The target is a DUF3179 domain-containing protein from Streptomyces, and the sequence here may cover only one domain of it. The site spans the end of a helix, neighbouring strands and their connecting loops. The binder is a 114-residue nanobody. Nothing here comes from experiment: all structures and outcomes are computational predictions.

Target: MLARDRSGRLADKDVVVGVRRGPHRLAISKERIEREGSVRAELGGAPVTVRWDRNLGTARSARDSDRDPAEAFDAMWFAWYAFYPDTRVLP

Starting nanobody: QVQLVESGGGLVQAEGSLRLSCLVSGDNVDLDFIGWYRQAPGKQREFVARIKYDGTTYYADSVRGRFTISKDNSKKTLYLQMGSLQPEDTAVYYCRLDSWTEYWGQGTQVTVSS

Predicted complex (target, then binder):
């Protein structure tokens, strides 16, 4: 059974940049990152930054030097939420 | 490594104008996402204006039509032209550069007297 977000905080086909680090998940509106240039958040008690890369047309996560590196992926909101219903969200 | 230094603040009467500058220094720094924030006494710092690498500008509703943000990439300088100033615009104005780390200047005081 696929979970669905019913809060209306994002539309199903909105694009997010999904961030994974260890067991922790964060979805950030791609439009927000493109508008603001970078978005900072706390994820699992540690900071994470995603930054717009104008050459790639999407956001990249900051590289961690030595621990669980953060991974960033474009996804539609409905798909991200279906896999990670406990995700943090920055609309 | 990266430093932002604001200047151009001062005391001005209501309806007056000021131009703020923010000089960005440091190797391999770009002004792709840079803007102005302000903090009035006893209040939280608030967004004023932002300019992107493609020239797109964003303004807080409270300053739209009165303030103009611009930049000169070759001089690594950000500007804020402030017109029709009101006492409510009194604040310390900060330059902010958004990169892998957010960089802030130390601020410049703008005081608008009635």
């Amino acid at each position: 059974m696929l979970a669905r977000d019913r809060s209306g905080r994002l539309a199903d086909k909105d694009v997010v940049v999904g961030v994974r680090r260890g067991p922790h998940r964060l979805a950030i509106s791609k439009e927000r990152i493109e508008r603001e240039g970078s978005v900072r958040a706390e994820l699992g008690g540690a900071p994470v930054t995603v930054r717009w890369d104008r050459n790639l047309g999407t956001a990249r996560s900051a590289r961690d030097s030595d621990r669980d590196p953060a991974e960033a992926f474009d996804a539609m909101w409905f798909a991200w939420y279906a896999f990670y219903p406990d995700t943090r969200v920055l609309p | 490594q990266v430093q932002l230094v604001e200047s151009g603040g001062g005391l001005v009467q209501a309806e007056g104008s000021l131009r703020l500058s923010c000089l960005v220094s440091g190797d391999n720094v770009d002004l792709d996402f840079i803007g102005w924030y302000r903090q009035a006494p006893g209040k939280q710092r608030e967004f004023v204006a932002r300019i992107k690498y493609d020239g797109t500008t964003y303004y807080a509703d409270s300053v739209r039509g009165r303030f103009t943000i611009s930049k000169d990439n070759s001089k690594k300088t950000l500007y804020l032209q402030m017109g029709s100033l009101q006492p409510e615009d009194t604040a310390v104005y900060y330059c902010r550069l958004d990169s892998w780390t957010e960089y802030w200047g130390q601020g410049t005081q703008v005081t608008v007297s009635s």

Numbering runs sequentially along each chain, without an antibody scheme. At the start, the nanobody's CDR1 meets target E36, G37, R51, W52 and R54. CDR2 lies against target R35, E36 and R54, and CDR3 against target R40, R51 and R60 to A62. Each mutant changes one nanobody residue and is compared with the reference, the best design so far.

## D32Y

D32Y, in CDR1, is inferior to the starting design by the score. The original aspartate forms a salt bridge with target R54. Tyrosine removes that charge and adds bulk, and the mutant has no reliable predicted pose, which suggests that the ion pair helps position the loop.

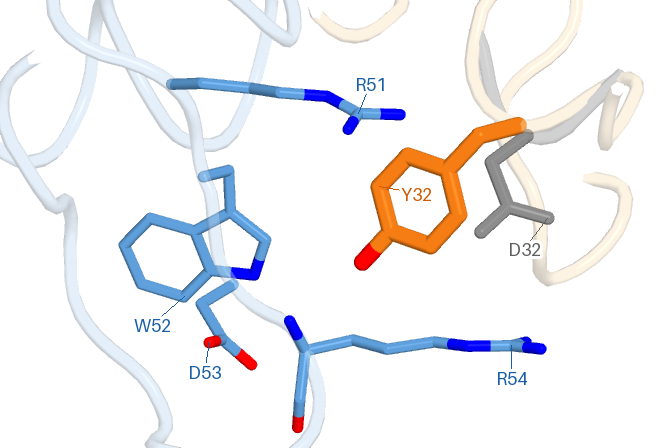
D32Y overlaid on the earlier pose near target R51, W52, D53 and R54, with the old side chain gray, the new one orange and target residues blue. These views use one predicted model apiece and draw its polar contacts as dashes; the text follows the consensus of the predictions, so the two can differ.

## Y53E

By the score, Y53E in CDR2 is also inferior. The tyrosine rests against target R54, whereas the glutamate mutant cannot be placed with confidence. An acid might seem a natural partner for arginine, but this spot appears to prefer a ring's broad surface.

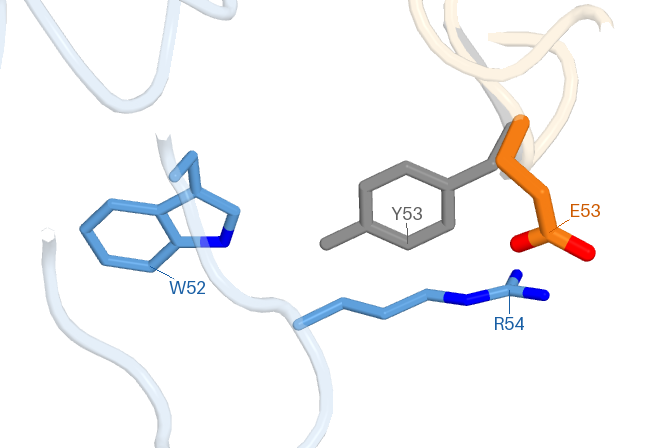
Y53E overlaid on the earlier pose beside target W52 and R54.

## E102D

Shortening a CDR3 acid with E102D gives an inferior score. E102 lies against target R40, and with aspartate the docking becomes uncertain. The charge is unchanged, so lost reach is a plausible cause.

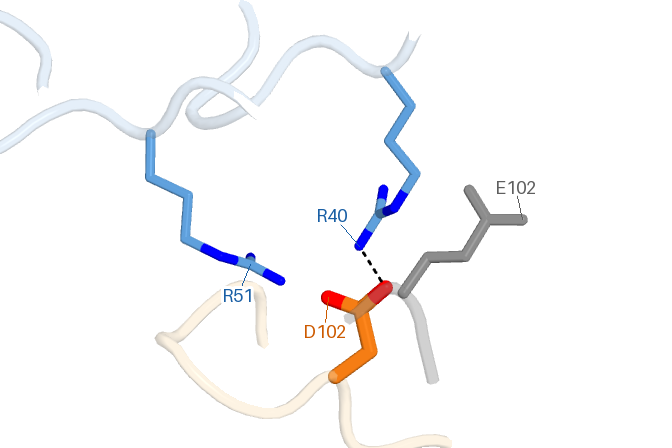
E102D with target R40 and R51.

## S99D

S99D, in CDR3, is superior by the score and becomes the reference. Serine only grazes target S38 and R51. Aspartate forms a salt bridge with R51, and its backbone hydrogen-bonds to target R40. Nearby, nanobody D98 gains a hydrogen bond to the target's S38 backbone, and W100 reaches target T49. The new ion pair seems to settle the whole loop.

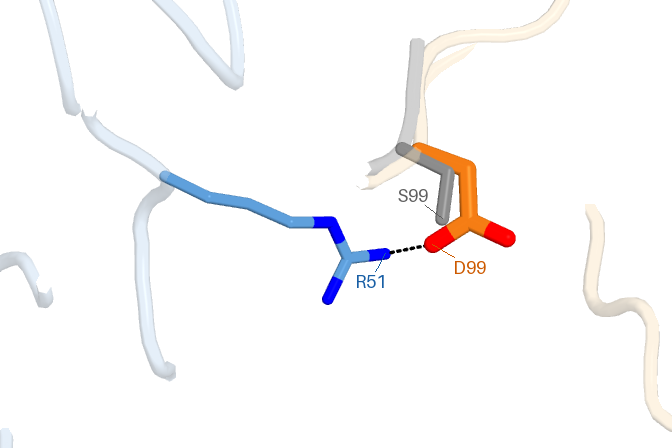
S99D beside target R51.

## T57A

T57A scores about level with the reference and is not kept. Neither threonine nor alanine makes lasting contact with the target from this CDR2 position, consistent with the lack of effect.

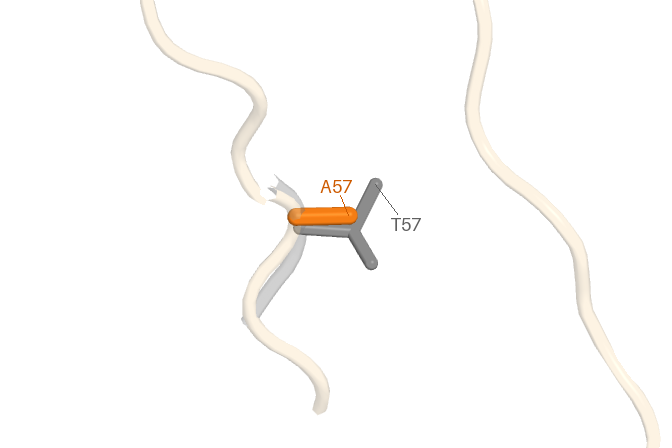
T57A, with no target residue close enough to be drawn.

## F33T

With F33T in CDR1, the score is far inferior. Phenylalanine covers target E36, G37 and W52, and the threonine mutant has no dependable pose. Glycine leaves the target backbone exposed to a flat ring, and a short, branched side chain probably cannot fill that space.

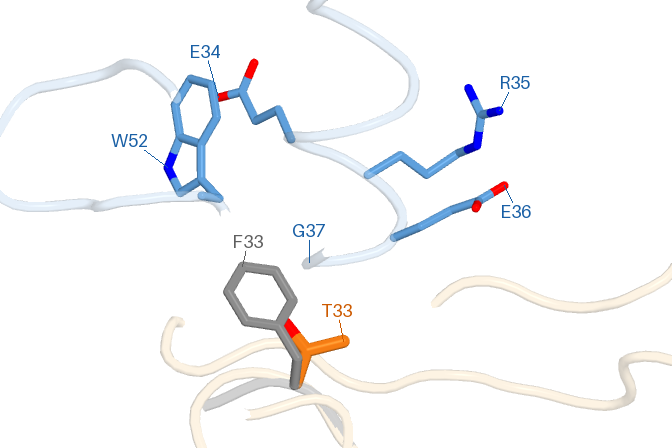
F33T overlaid on the earlier pose among target E34, R35, E36, G37 and W52.

## D30Y

D30Y is likewise far inferior by the score. This CDR1 aspartate forms a salt bridge with target R51 in the starting design but only brushes it in the current reference. With tyrosine, no convincing pose emerges. So light a contact hardly explains the drop, though lost charge or added bulk may contribute.

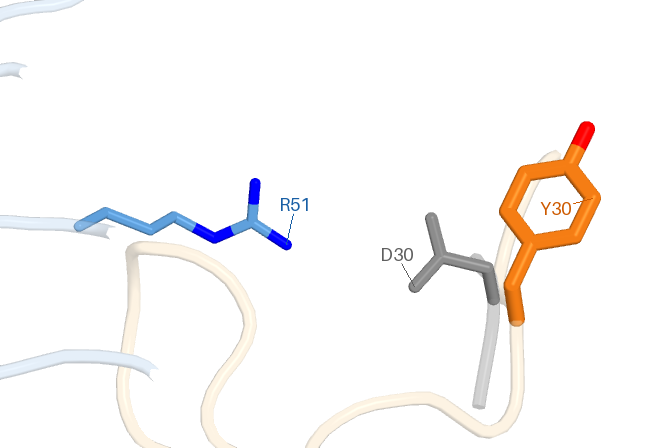
D30Y overlaid on the earlier pose near target R51.

## R50Q

The score is essentially unchanged by R50Q in CDR2, so the reference stands. The arginine leans on target E36 but sits close to the like charge of target R35. Glutamine instead hydrogen-bonds to the R35 backbone. Nanobody F33 gains packing and D98 a salt bridge, both with target R51, while D99 loses its backbone bond to target R40. These changes apparently cancel.

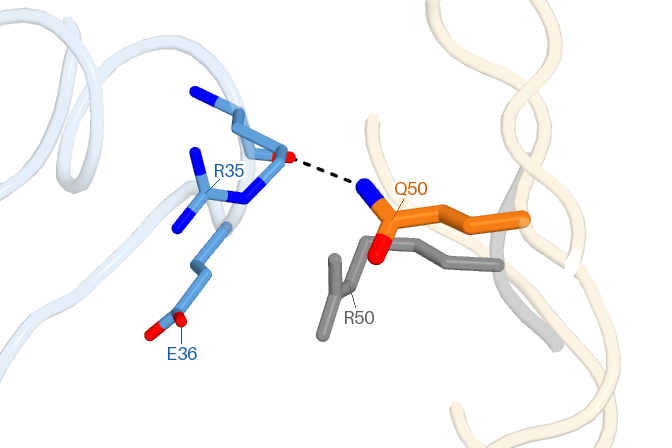
R50Q beside target R35 and E36.

## T101E

T101E in CDR3 proves superior by the score and joins S99D in the reference. Threonine makes marginal contact with target R40 and R63, and glutamate only skims R40. No new bond accounts for the gain. A general attraction between the added negative charge and nearby target arginines is one possibility.

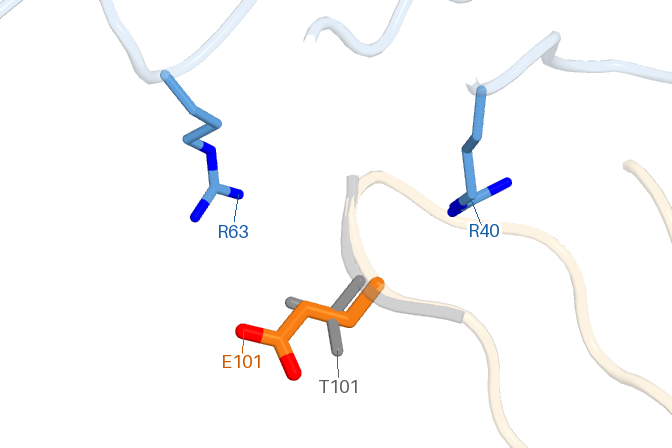
T101E with target R40 and R63.

## Y53F

Removing a hydroxyl with Y53F leaves the mutant inferior by the score. In this reference, the tyrosine hydrogen-bonds to target W52 and packs against both W52 and R54. Phenylalanine keeps only the R54 packing. Nanobody K52 and D98 lose their bonds to the backbones of target E34 and S38, respectively, although D99 gains a backbone bond to S38. The ring alone appears insufficient.

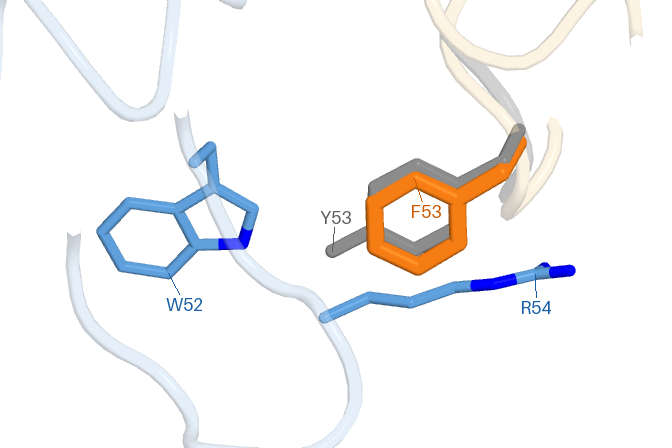
Y53F beside target W52 and R54.

## D99E

D99E makes no real difference to the score, and aspartate stays. Glutamate preserves both the salt bridge with target R51 and the backbone hydrogen bond to target R40. With the serine result, this suggests that charge matters more than length here.

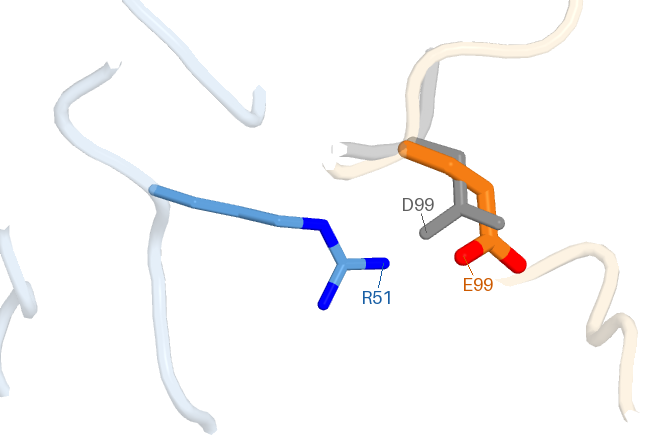
D99E beside target R51.

## D32K

Reversing a charge with D32K produces a far inferior score. The salt bridge with target R54 gives way to an uncertain pose. Lysine puts a positive group where an acid met arginine, so repulsion probably compounds the loss.

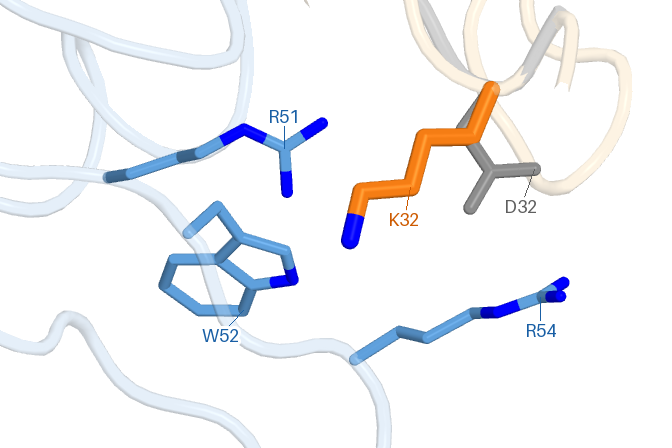
D32K overlaid on the earlier pose near target R51, W52 and R54.

## Y53R

Y53R comes out far inferior by the score. Tyrosine's hydrogen bond to target W52 and its packing on W52 and R54 are replaced by no trustworthy arrangement. Arginine lacks the phenolic ring and may also repel R54. None of the three replacements supplies both ring and hydroxyl, and all fall short.

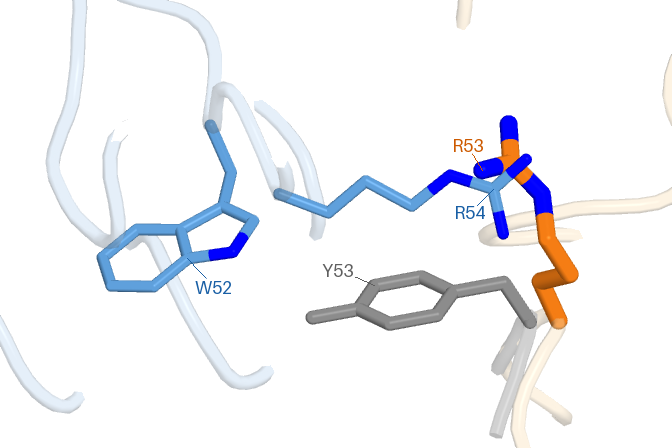
Y53R overlaid on the earlier pose beside target W52 and R54.

## D32V

By the score, D32V is far inferior. Valine cannot reproduce aspartate's salt bridge with target R54, and the complex is again poorly defined. Because a small neutral residue fares badly along with tyrosine and lysine, the missing carboxylate is the likeliest common cause.

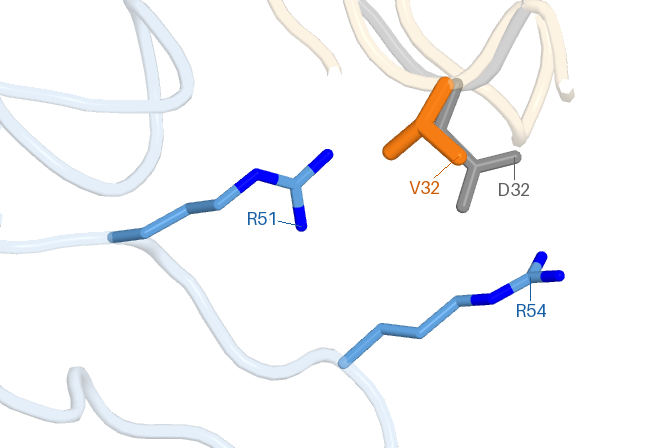
D32V overlaid on the earlier pose near target R51 and R54.

## D98K

The CDR3 mutation D98K scores far inferior to the reference. The aspartate hydrogen-bonds to the side chain and backbone of target S38, forms a salt bridge with target R40 and makes a backbone bond to target R51. The lysine mutant has no credible pose. A long, positive side chain probably suits neither this close polar network nor the adjacent arginines.

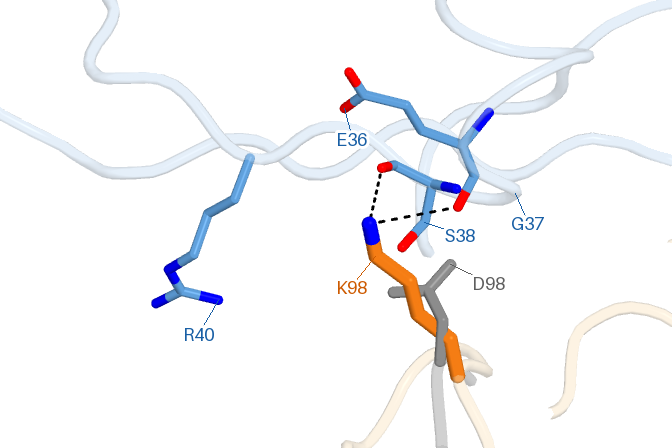
D98K among target E36, G37, S38 and R40.

## D98N

D98N is superior by the score and becomes the reference, retaining S99D and T101E. Asparagine gives up aspartate's salt bridge with target R40 but hydrogen-bonds to that residue. It also packs against target S38 and bonds to the backbones of both E36 and S38, while nanobody D99 gains a backbone bond to S38. An amide can donate hydrogen bonds as well as accept them, so a compact polar fit seems more useful here than negative charge.

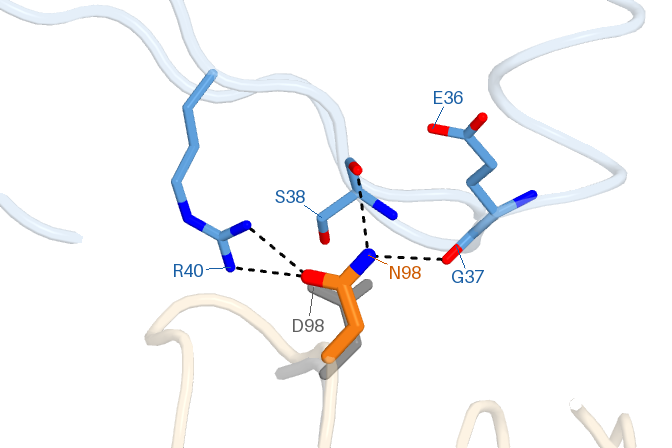
D98N among target E36, G37, S38 and R40.

## R50Q with N98 and E101 present

On this reference, R50Q again scores about the same and is not adopted. As before, arginine's packing on target E36 and its proximity to target R35 are exchanged for a hydrogen bond to the R35 backbone. Relieving the like-charge pairing brings no evident net benefit in either background.

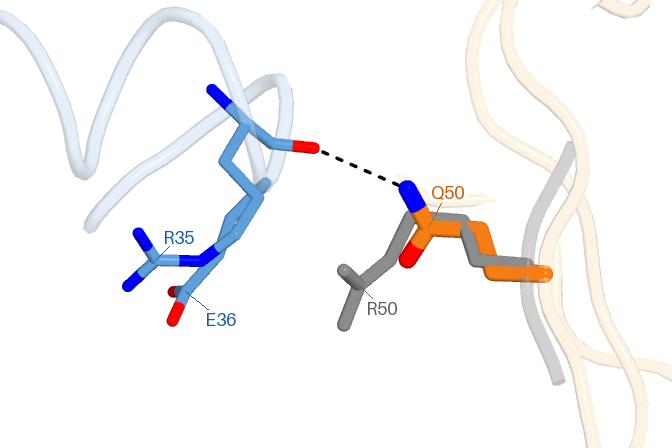
R50Q beside target R35 and E36.

## R96Y

R96Y, in CDR3, yields an inferior score. The arginine sits near the like charge of target R40, which tyrosine scarcely contacts. Nanobody E102 gains packing and a salt bridge with R40, and W100 a backbone bond to target S38. However, D99 loses its backbone bonds to target S38 and R40, and K52 its bond to the target's E34 backbone. R96 may support the loop's alignment despite its awkward charge.

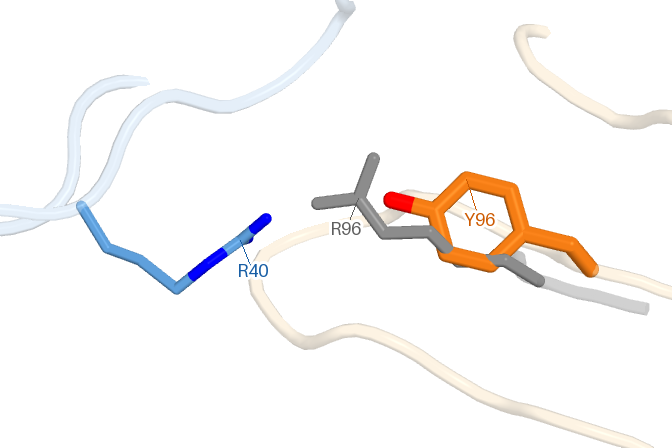
R96Y near target R40.

## W100Q

W100Q in CDR3 is far inferior by the score. Tryptophan spreads across target T49, R51, S61, A62 and R63, with a backbone hydrogen bond to target R40. Glutamine makes only a backbone bond to R51. Nanobody K52 and N98 also lose their bonds to the backbones of target E34 and S38, and R96 no longer sits near R40. The large indole appears to anchor the wider interface.

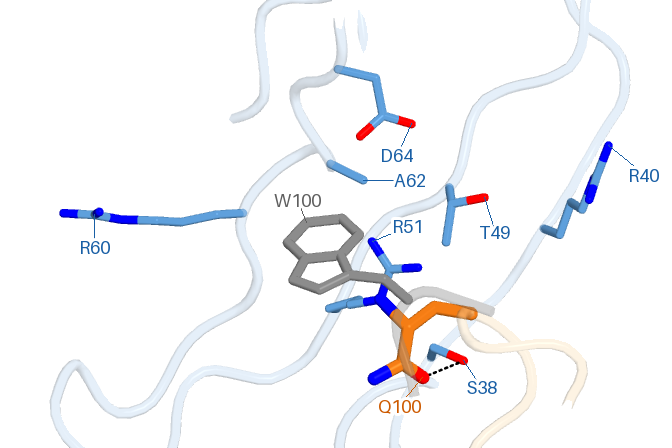
W100Q among target S38, R40, T49, R51, R60, A62 and D64.

## What the predictions favor

The best design is D98N+S99D+T101E. It is far superior to the start by the score, although its predicted interface is only moderately confident.

Final nanobody: QVQLVESGGGLVQAEGSLRLSCLVSGDNVDLDFIGWYRQAPGKQREFVARIKYDGTTYYADSVRGRFTISKDNSKKTLYLQMGSLQPEDTAVYYCRLNDWEEYWGQGTQVTVSS

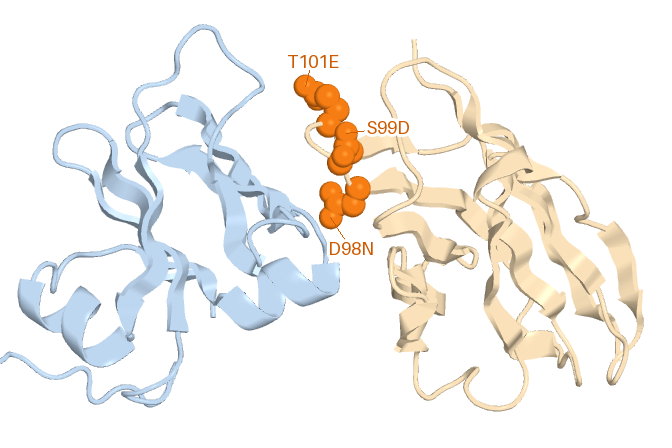
The final complex, with the target pale blue, the binder pale orange and side chains that differ from the start shown as orange spheres.

The predictions favor three aromatic anchors on the nanobody: F33 over target R35 to G37 and W52, Y53 with its hydroxyl at target W52 and its ring against R54, and W100 across target T49, R51 and S61 to R63.

Around these, they favor well-placed acids. Nanobody D32 pairs with target R54, while D30 and D99 pair with target R51, and glutamate serves about equally at 99. Glutamate is also preferred at 101, for less clear reasons, and outscores aspartate at 102 in the starting design. Position 98 does best with asparagine, whose amide joins the CDR3 backbone in bonding along target E36 to R40. Positions 50 and 57 tolerate the replacements tried.

The modelled results argue against shrinking the aromatic anchors, removing the acids at nanobody 30 or 32, and introducing positive charge at 32, 53 or 98. Charge matching alone is a poor guide, however: beside target arginines, the nanobody's Y53 outscores glutamate, N98 outscores aspartate, and R96 outscores tyrosine.